Student: The target is the bacterial phosphocarrier protein HPr: MIEREVEIINETGLHTRPGNQFVKLAKTFPCDIIVRRGETEFSAKSLLKLMKVGVSKGDHITIVCDGEKENEAIDALSNFLANLTE

The starting nanobody, numbered sequentially, is: QVQLVESGGGLVQAGGSLRLSCAASGRTSSTETMGWFRRAPGKEREFVATILLEFGVTFYTDSVKGRFTISRDHAKNTVSLQMNSLRPEDTAVYYCAADRKLTPFMKVSEYDYWGQGTRVTVSA

Backbone model:
């Protein structure tokens, strides 16, 4: 298990296309992937839960990867978030 | 439907550098993954590097991490492999591969399209 905190820097957060892309990328990894924001946790592989939570610019989230390819998953997802422009 | 052409292979001394290029042509609009594999004499094809084109996310086999860099050229559906600090064990025929699926796994069987290969020889 490995985890990393990320600040959401893009204007739309994970509400729209960036949210769809985040879930699509997360689904390519075999490990369990959880997003934590404060006391709320949800699967990074659930678009419905991501949209209901509403991750916005300025939020600090923790990505938790546990299982096969966990190091690859956390690097891919954190780099994706750090490079968002929309 | 997709054709891949590798270039940039050759002979280089250990410690040297080479840059391989792979140009994709044909019906490339649905291609999601491109990568490099290699086959050393007497061995089977092994994974080297892959890039998920939509995301720019890259994966490398352990023996090349820190020495090789896969990248894409926006202009031409071209993927490059910059190979630095080359070693004799990097000697192989290098193949470009592409697939329509988003494939973070590094298996030969997952790729539908292949180039003919370019030979890299690293002398001691």
């Amino acid at each position: 298990m490995i985890e990393r905190e990320v600040e959401i820097i893009n204007e739309t957060g994970l509400h729209t296309r960036p949210g769809n892309q985040f879930v699509k990328l997360a689904k390519t990894f075999p490990c369990d992937i959880i997003v934590r924001r404060g006391e709320t946790e949800f699967s990074a592989k659930s678009l419905l839960k991501l949209m209901k939570v509403g991750v916005s610019k300025g939020d600090h989230i923790t990505i938790v990867c546990d299982g096969e390819k966990e190091n690859e998953a956390i690097d891919a997802l954190s780099n994706f978030l750090a490079n968002l422009t929309e | 439907q997709v054709q891949l052409v590798e270039s940039g292979g050759g002979l280089v001394q250990a410690g040297g550098s080479l840059r391989l290029s792979c140009a994709a042509s044909g019906r490339t609009s649905s291609t999601e993954t491109m990568g490099w594999f290699r086959r050393a004499p007497g061995k089977e094809r092994e994974f080297v590097a892959t890039i998920l084109l939509e995301f720019g996310v890259t994966f490398y086999t352990d023996s090349v991490k820190g020495r090789f860099t896969i990248s894409r050229d926006h202009a031409k559906n071209t993927v490059s492999l910059q190979m630095n600090s080359l070693r004799p064990e990097d000697t192989a025929v290098y193949y470009c591969a592409a697939d329509r699926k988003l494939t973070p796994f590094m298996k030969v069987s997952e790729y539908d399209y292949w180039g003919q290969g370019t030979r890299v020889t690293v002398s001691a």

Tutor: All structures and outcomes here come from prediction, not measurement.

Student: The first variant has alanine in place of the binder's Tyr111, a CDR3 residue with no steady target contact. True or false: this would favor binding.

Tutor: True, and the predicted gain is large. Alanine makes no steady contact either, so the contacts don't explain it. This becomes the working design.

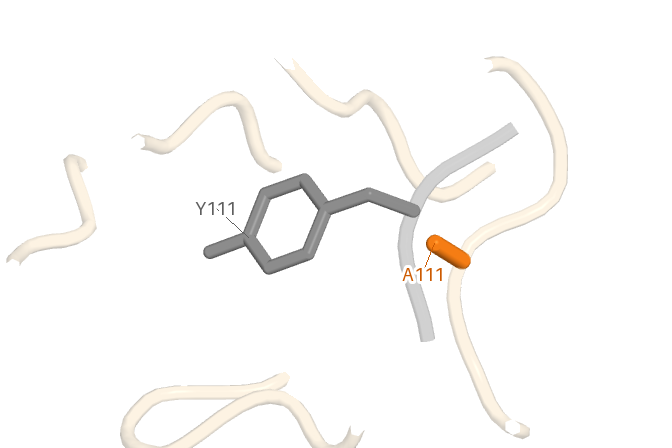
Alanine in place of Tyr111, with the old side chain gray, the new one orange, and no target residue (blue elsewhere) near enough to draw. Dashes in these pictures mark polar contacts in a single prediction; the text goes by what most predictions agree on, which may be fewer bonds.

Student: Phe105 in CDR3 rests against target Lys69 and Glu72. Is tyrosine in its place likely to harm binding?

Tutor: Yes, likely very harmful. Tyrosine keeps only the Lys69 contact, so its hydroxyl may fit poorly in this pose.

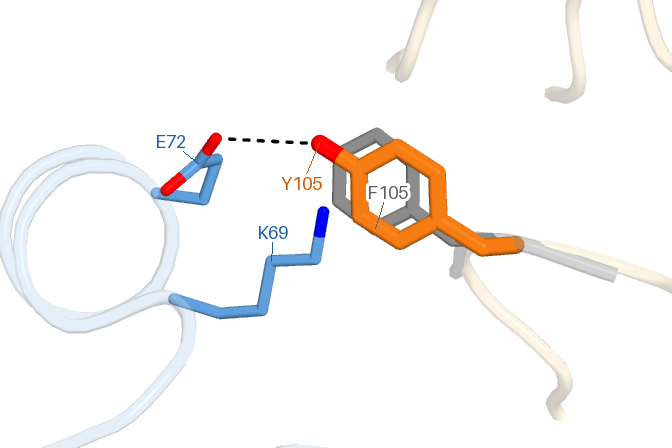
Tyrosine in place of Phe105, beside target Lys69 and Glu72.

Student: Binder Glu54 hydrogen-bonds to target Gln21 and forms a salt bridge with Lys24, while binder Pro104 lies against target Thr28 and Phe29. Are serine in place of Glu54, isoleucine in place of Pro104 and tyrosine in place of Phe105 bad news?

Tutor: Yes, very bad news for predicted binding. Serine has no steady contact, and the other two only graze the target. Losing the charge pair plausibly contributes, though that swap isn't isolated.

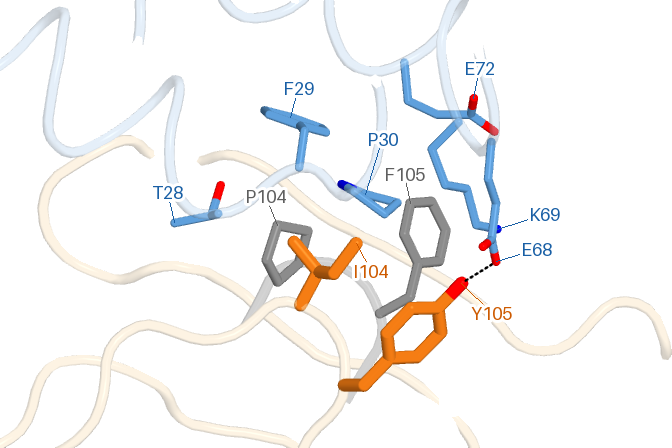
Isoleucine in place of Pro104 and tyrosine in place of Phe105, near target Thr28, Phe29, Pro30 and Lys69.

Student: Binder Phe55 touches target Gln21, Lys24, Leu25 and Phe80; binder Val57 grazes target Ala76; binder Leu102 meets target Lys24 and Thr28. What happens to affinity with isoleucine, leucine and threonine in their respective places?

Tutor: Predicted affinity falls sharply. Ile55 keeps only Phe80, Thr102 keeps only Thr28, and Leu57 reaches target Asn79 and Phe80. Binder Glu54 also loses its hydrogen bond. Thinner packing around target Lys24 may be the cost.

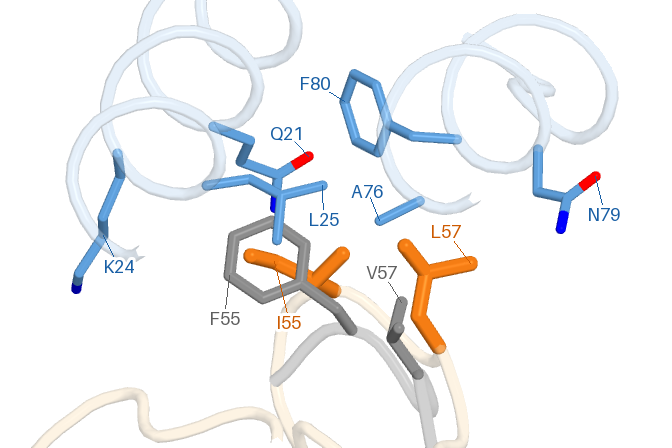
Isoleucine in place of Phe55 and leucine in place of Val57, near target Gln21, Lys24, Leu25, Asn79 and Phe80.

Student: Rate asparagine in place of Pro104, the neighbor of target Thr28 and Phe29: helps, hurts or neutral?

Tutor: It hurts predicted binding greatly. Asparagine hydrogen-bonds to Thr28's backbone but leaves Phe29, apparently a poor trade for nonpolar contact.

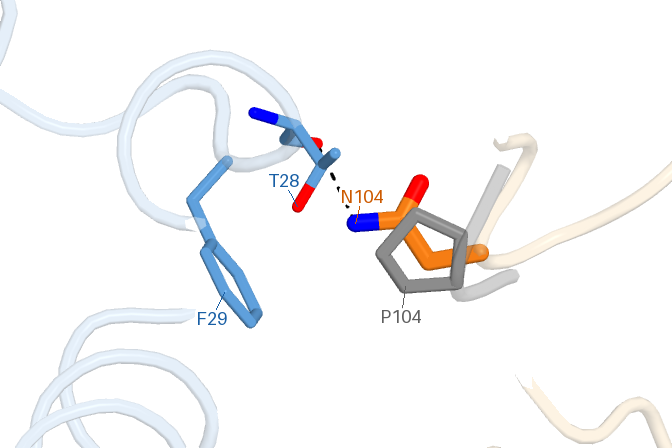
Asparagine in place of Pro104, beside target Thr28 and Phe29.

Student: True or false: methionine in place of Phe105, which meets target Lys69 and Glu72, would favor binding.

Tutor: False; it is predicted to disfavor it strongly. Only the Lys69 contact remains, perhaps because a flexible chain cannot replace the ring's broad face.

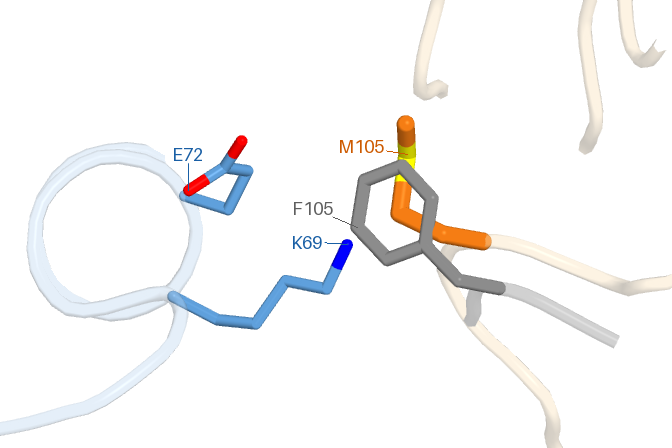
Methionine in place of Phe105, beside target Lys69 and Glu72.

Student: Is serine in place of Pro104, against target Thr28 and Phe29, likely to be harmful?

Tutor: Yes, likely very harmful. Serine bonds to Thr28's backbone but packs against neither residue, again suggesting that a hydrogen bond cannot replace packing here.

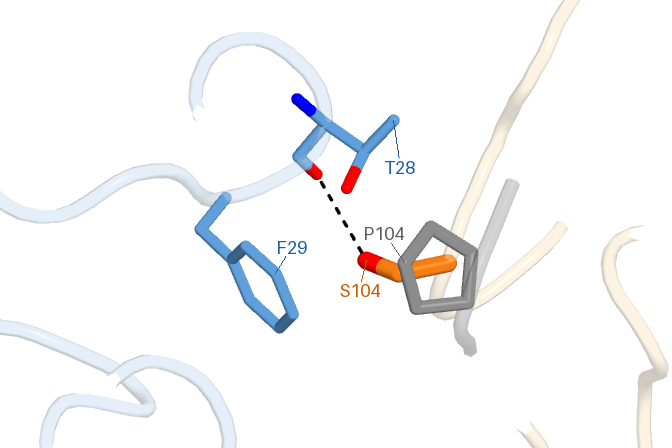
Serine in place of Pro104, beside target Thr28 and Phe29.

Student: Binder Leu52 brushes target Leu25. Is it bad news to combine valine in place of Leu52, tyrosine in place of Phe55 and isoleucine in place of Phe105?

Tutor: Yes, the prediction is far worse. No reliable pose emerges, so contacts cannot apportion the blame.

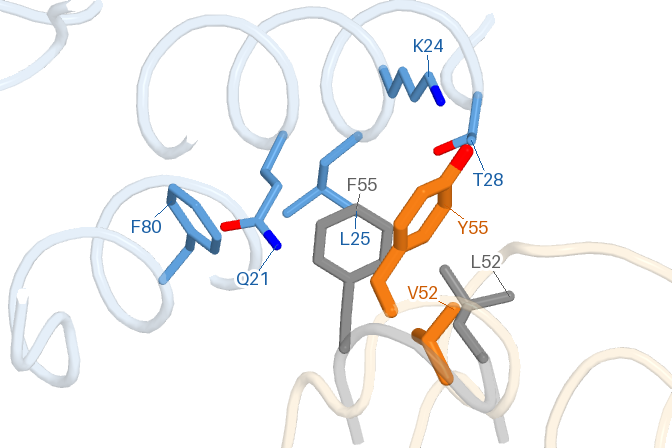
Tyrosine in place of Phe55 and valine in place of Leu52, with target Gln21, Lys24, Leu25, Thr28 and Phe80.

Student: What happens to affinity with phenylalanine in place of Leu52, at that light contact with target Leu25?

Tutor: Computed affinity falls. The ring settles against target Leu25 and Thr28, but binder Phe59 loses target Glu72. The added bulk may disturb neighboring contacts.

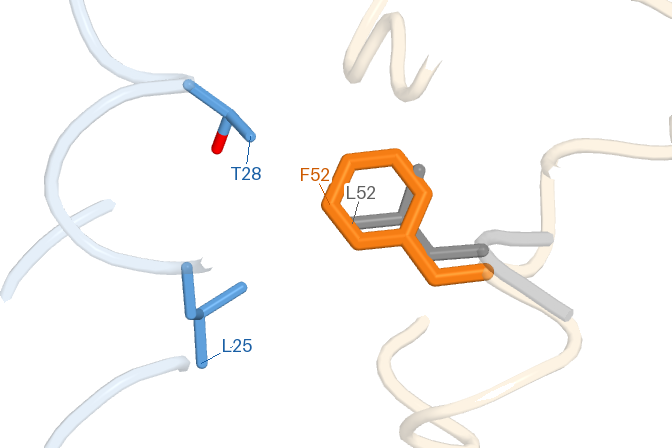
Phenylalanine in place of Leu52, beside target Leu25 and Thr28.

Student: Rate tyrosine alone in place of Phe55, which sits among target Gln21, Lys24, Leu25 and Phe80.

Tutor: It hurts badly in the prediction, leaving no trustworthy pose. This partly nonpolar patch may not tolerate a buried hydroxyl.

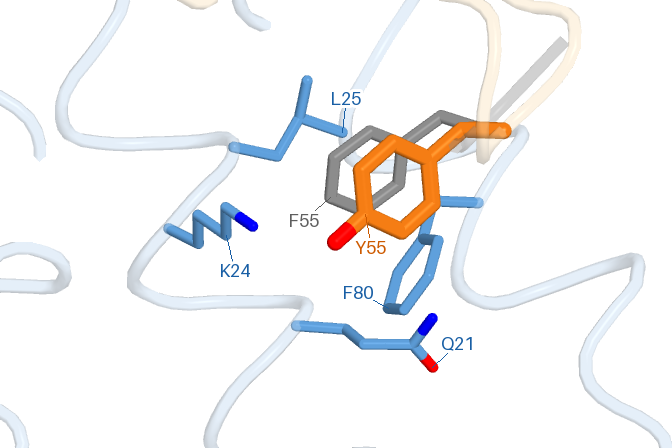
Tyrosine in place of Phe55, laid onto the earlier pose beside target Gln21, Lys24, Leu25 and Phe80.

Student: True or false: leucine in place of Pro104, against target Thr28 and Phe29, would favor binding.

Tutor: True, as modelled, and it joins the working design. Leucine keeps Phe29, which binder Phe105 now touches too, and binder Val57 gains target Leu25, although binder Phe55 and Phe59 lose some contacts. A nonpolar chain probably suits Phe29 better than asparagine or serine does.

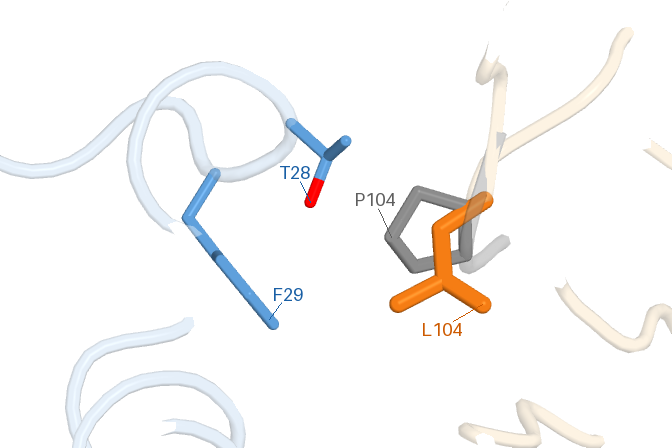
Leucine in place of Pro104, beside target Thr28 and Phe29.

Student: Take leucine in place of Thr58, which has no steady contact; valine in place of Leu102, against target Lys24 and Thr28; and tyrosine in place of Phe105, now against target Phe29, Pro30 and Lys69. Is that likely harmful?

Tutor: No, likely beneficial, and all three enter the working design. The pose shifts. Tyr105 lies along target Asn71, Glu72 and Asp75, hydrogen-bonding with each, partly through backbone atoms. Leu58's backbone bonds to target Asn79, and Val102 touches target Thr28. The new pose may give tyrosine polar partners it lacked earlier, but this variant cannot credit any one swap.

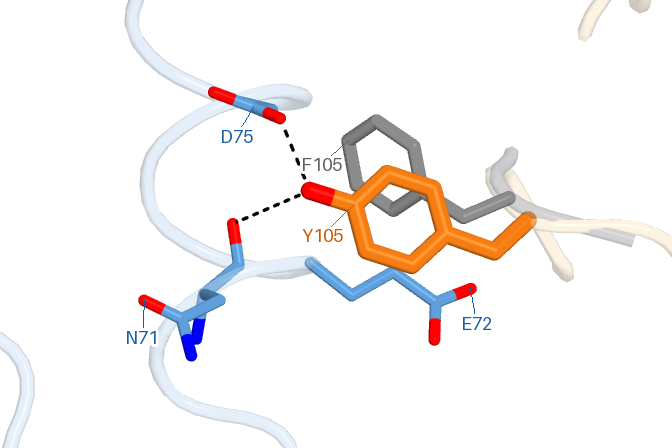
Tyrosine in place of Phe105 beside target Asn71, Glu72 and Asp75, with the old binder laid onto the new pose.

Student: Is leucine back in place of Val102, on target Thr28, bad news?

Tutor: Yes, very bad news for expected binding. Leucine still touches Thr28, but binder Leu104 and Tyr105 lose hydrogen bonds to target Glu72 and Asn71, respectively. The smaller valine seems to let CDR3 seat against that helix.

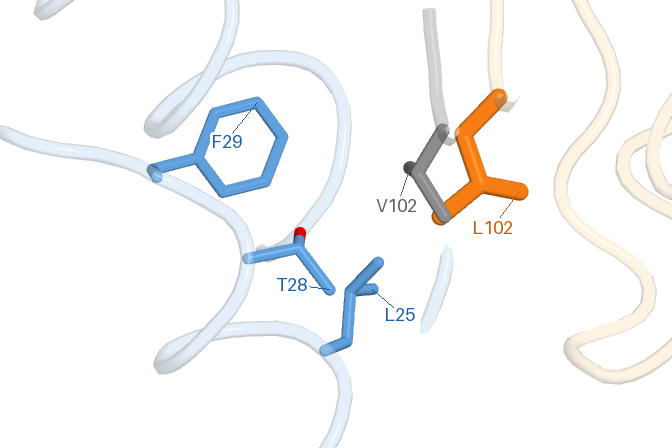
Leucine in place of Val102, near target Leu25, Thr28 and Phe29.

Student: Consider proline in place of Leu58, bonded to target Asn79; threonine in place of Asp99, without steady contact; and isoleucine in place of Leu104, now against target Glu72, Asp75 and Ala76. What happens to affinity?

Tutor: Modelled affinity drops steeply. Proline keeps the backbone bond, but Ile104 touches only Glu72, and binder Tyr105 loses its bonds to target Asn71 and Glu72. Isoleucine's branching near the backbone may unsettle the loop, though the other swaps could contribute.

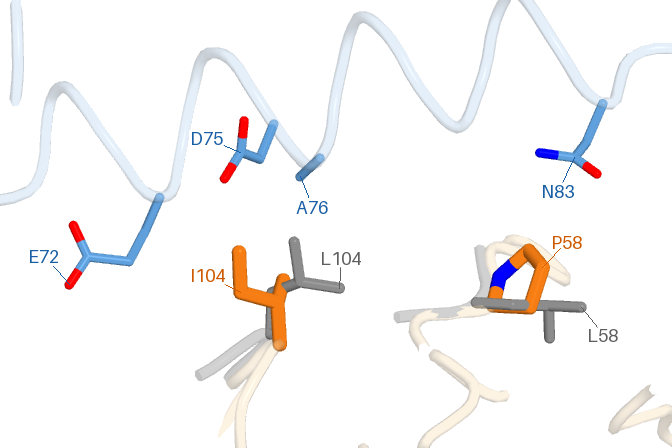
Isoleucine in place of Leu104 and proline in place of Leu58, near target Glu72, Asp75, Ala76 and Asn83.

Student: Rate leucine in place of Val102, on target Thr28; arginine in place of Thr103, grazing target Glu72; and phenylalanine in place of the hydrogen-bonded Tyr105.

Tutor: Together they hurt predicted binding. The pose shifts, Phe105 returns to target Phe29, Pro30 and Lys69, and arginine finds no steady partner. Restoring the two older residues may favor the older arrangement.

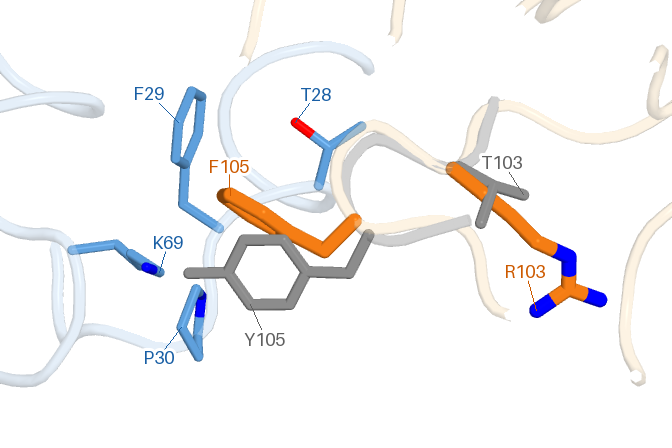
Phenylalanine in place of Tyr105 and arginine in place of Thr103 near target Thr28, Phe29, Pro30 and Lys69, with the old binder laid onto the new pose.

Student: True or false: lysine in place of Tyr105, along target Asn71, Glu72 and Asp75, would favor binding.

Tutor: False; computed binding is far weaker. Lysine merely brushes Glu72. Complementary charge apparently cannot replace the ring's packing and hydrogen bonds.

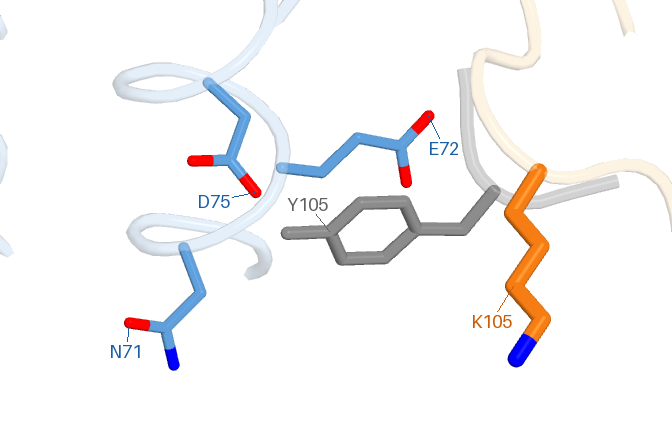
Lysine in place of Tyr105, beside target Asn71, Glu72 and Asp75.

Student: Binder Leu58, Leu104 and Tyr105 all bond to the target helix spanning Asn71 to Asn79. Is phenylalanine in place of each likely harmful?

Tutor: Yes, likely very harmful. All three lose their hydrogen bonds, and Phe104 sits instead on target Leu25 and Phe29. Extra bulk and the missing hydroxyl could both matter.

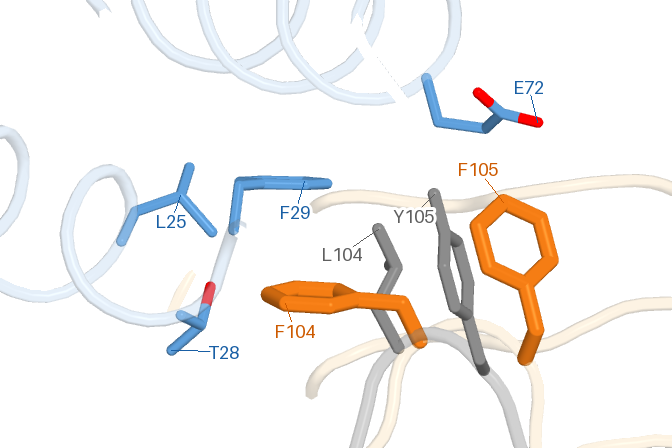
Phenylalanine in place of Leu104 and Tyr105 near target Leu25, Thr28, Phe29 and Glu72, with the old binder laid onto the new pose.

Student: Binder Phe59 only skims target Asp75 and Asn79. Is leucine in its place bad news?

Tutor: Yes, very bad news in the prediction. Leucine makes no steady contact, the pose shifts, and binder Lys65 approaches the like-charged target Lys69. The ring may support the pose indirectly.

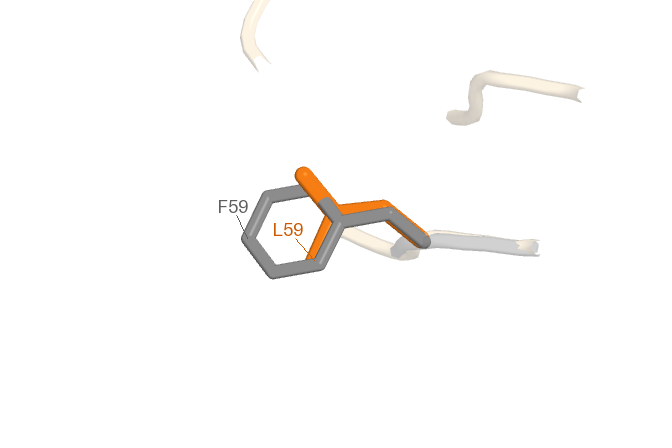
Leucine in place of Phe59, with the old binder laid onto the new pose and no target residue near enough to draw.

Student: Which design is best overall?

Tutor: The working design with Leu58, Val102, Leu104, Tyr105 and Ala111, which has a confidently modelled interface and is predicted to bind far better than the start: QVQLVESGGGLVQAGGSLRLSCAASGRTSSTETMGWFRRAPGKEREFVATILLEFGVLFYTDSVKGRFTISRDHAKNTVSLQMNSLRPEDTAVYYCAADRKVTLYMKVSEADYWGQGTRVTVSA

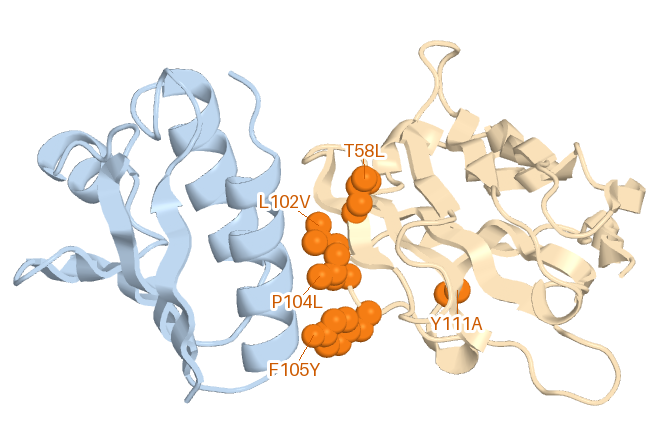
The final complex, with the target pale blue, the binder pale orange and changed side chains as orange spheres.

Student: What does this target want from a binder?

Tutor: The predictions favor CDR2 and CDR3 covering two target helices. In CDR2, acidic Glu54 pairs with target Lys24, Phe55 lays a plain aromatic ring over target Gln21, Lys24 and Leu25, small nonpolar Val57 meets target Ala76 and Phe80, and Leu58's backbone bonds to target Asn79.

In CDR3, they favor compact Val102 on target Thr28, Leu104 across target Glu72, Asp75 and Ala76, and Tyr105 bonding along target Asn71 to Asp75, though tyrosine is favored only alongside its companion swaps. Binder Phe59 and Ala111 are preferred despite little or no direct contact.

They disfavor a hydroxyl on binder Phe55, more bulk at 52 or, in the final pose, at 102, small polar residues at 104, and flexible chains such as methionine or lysine at 105.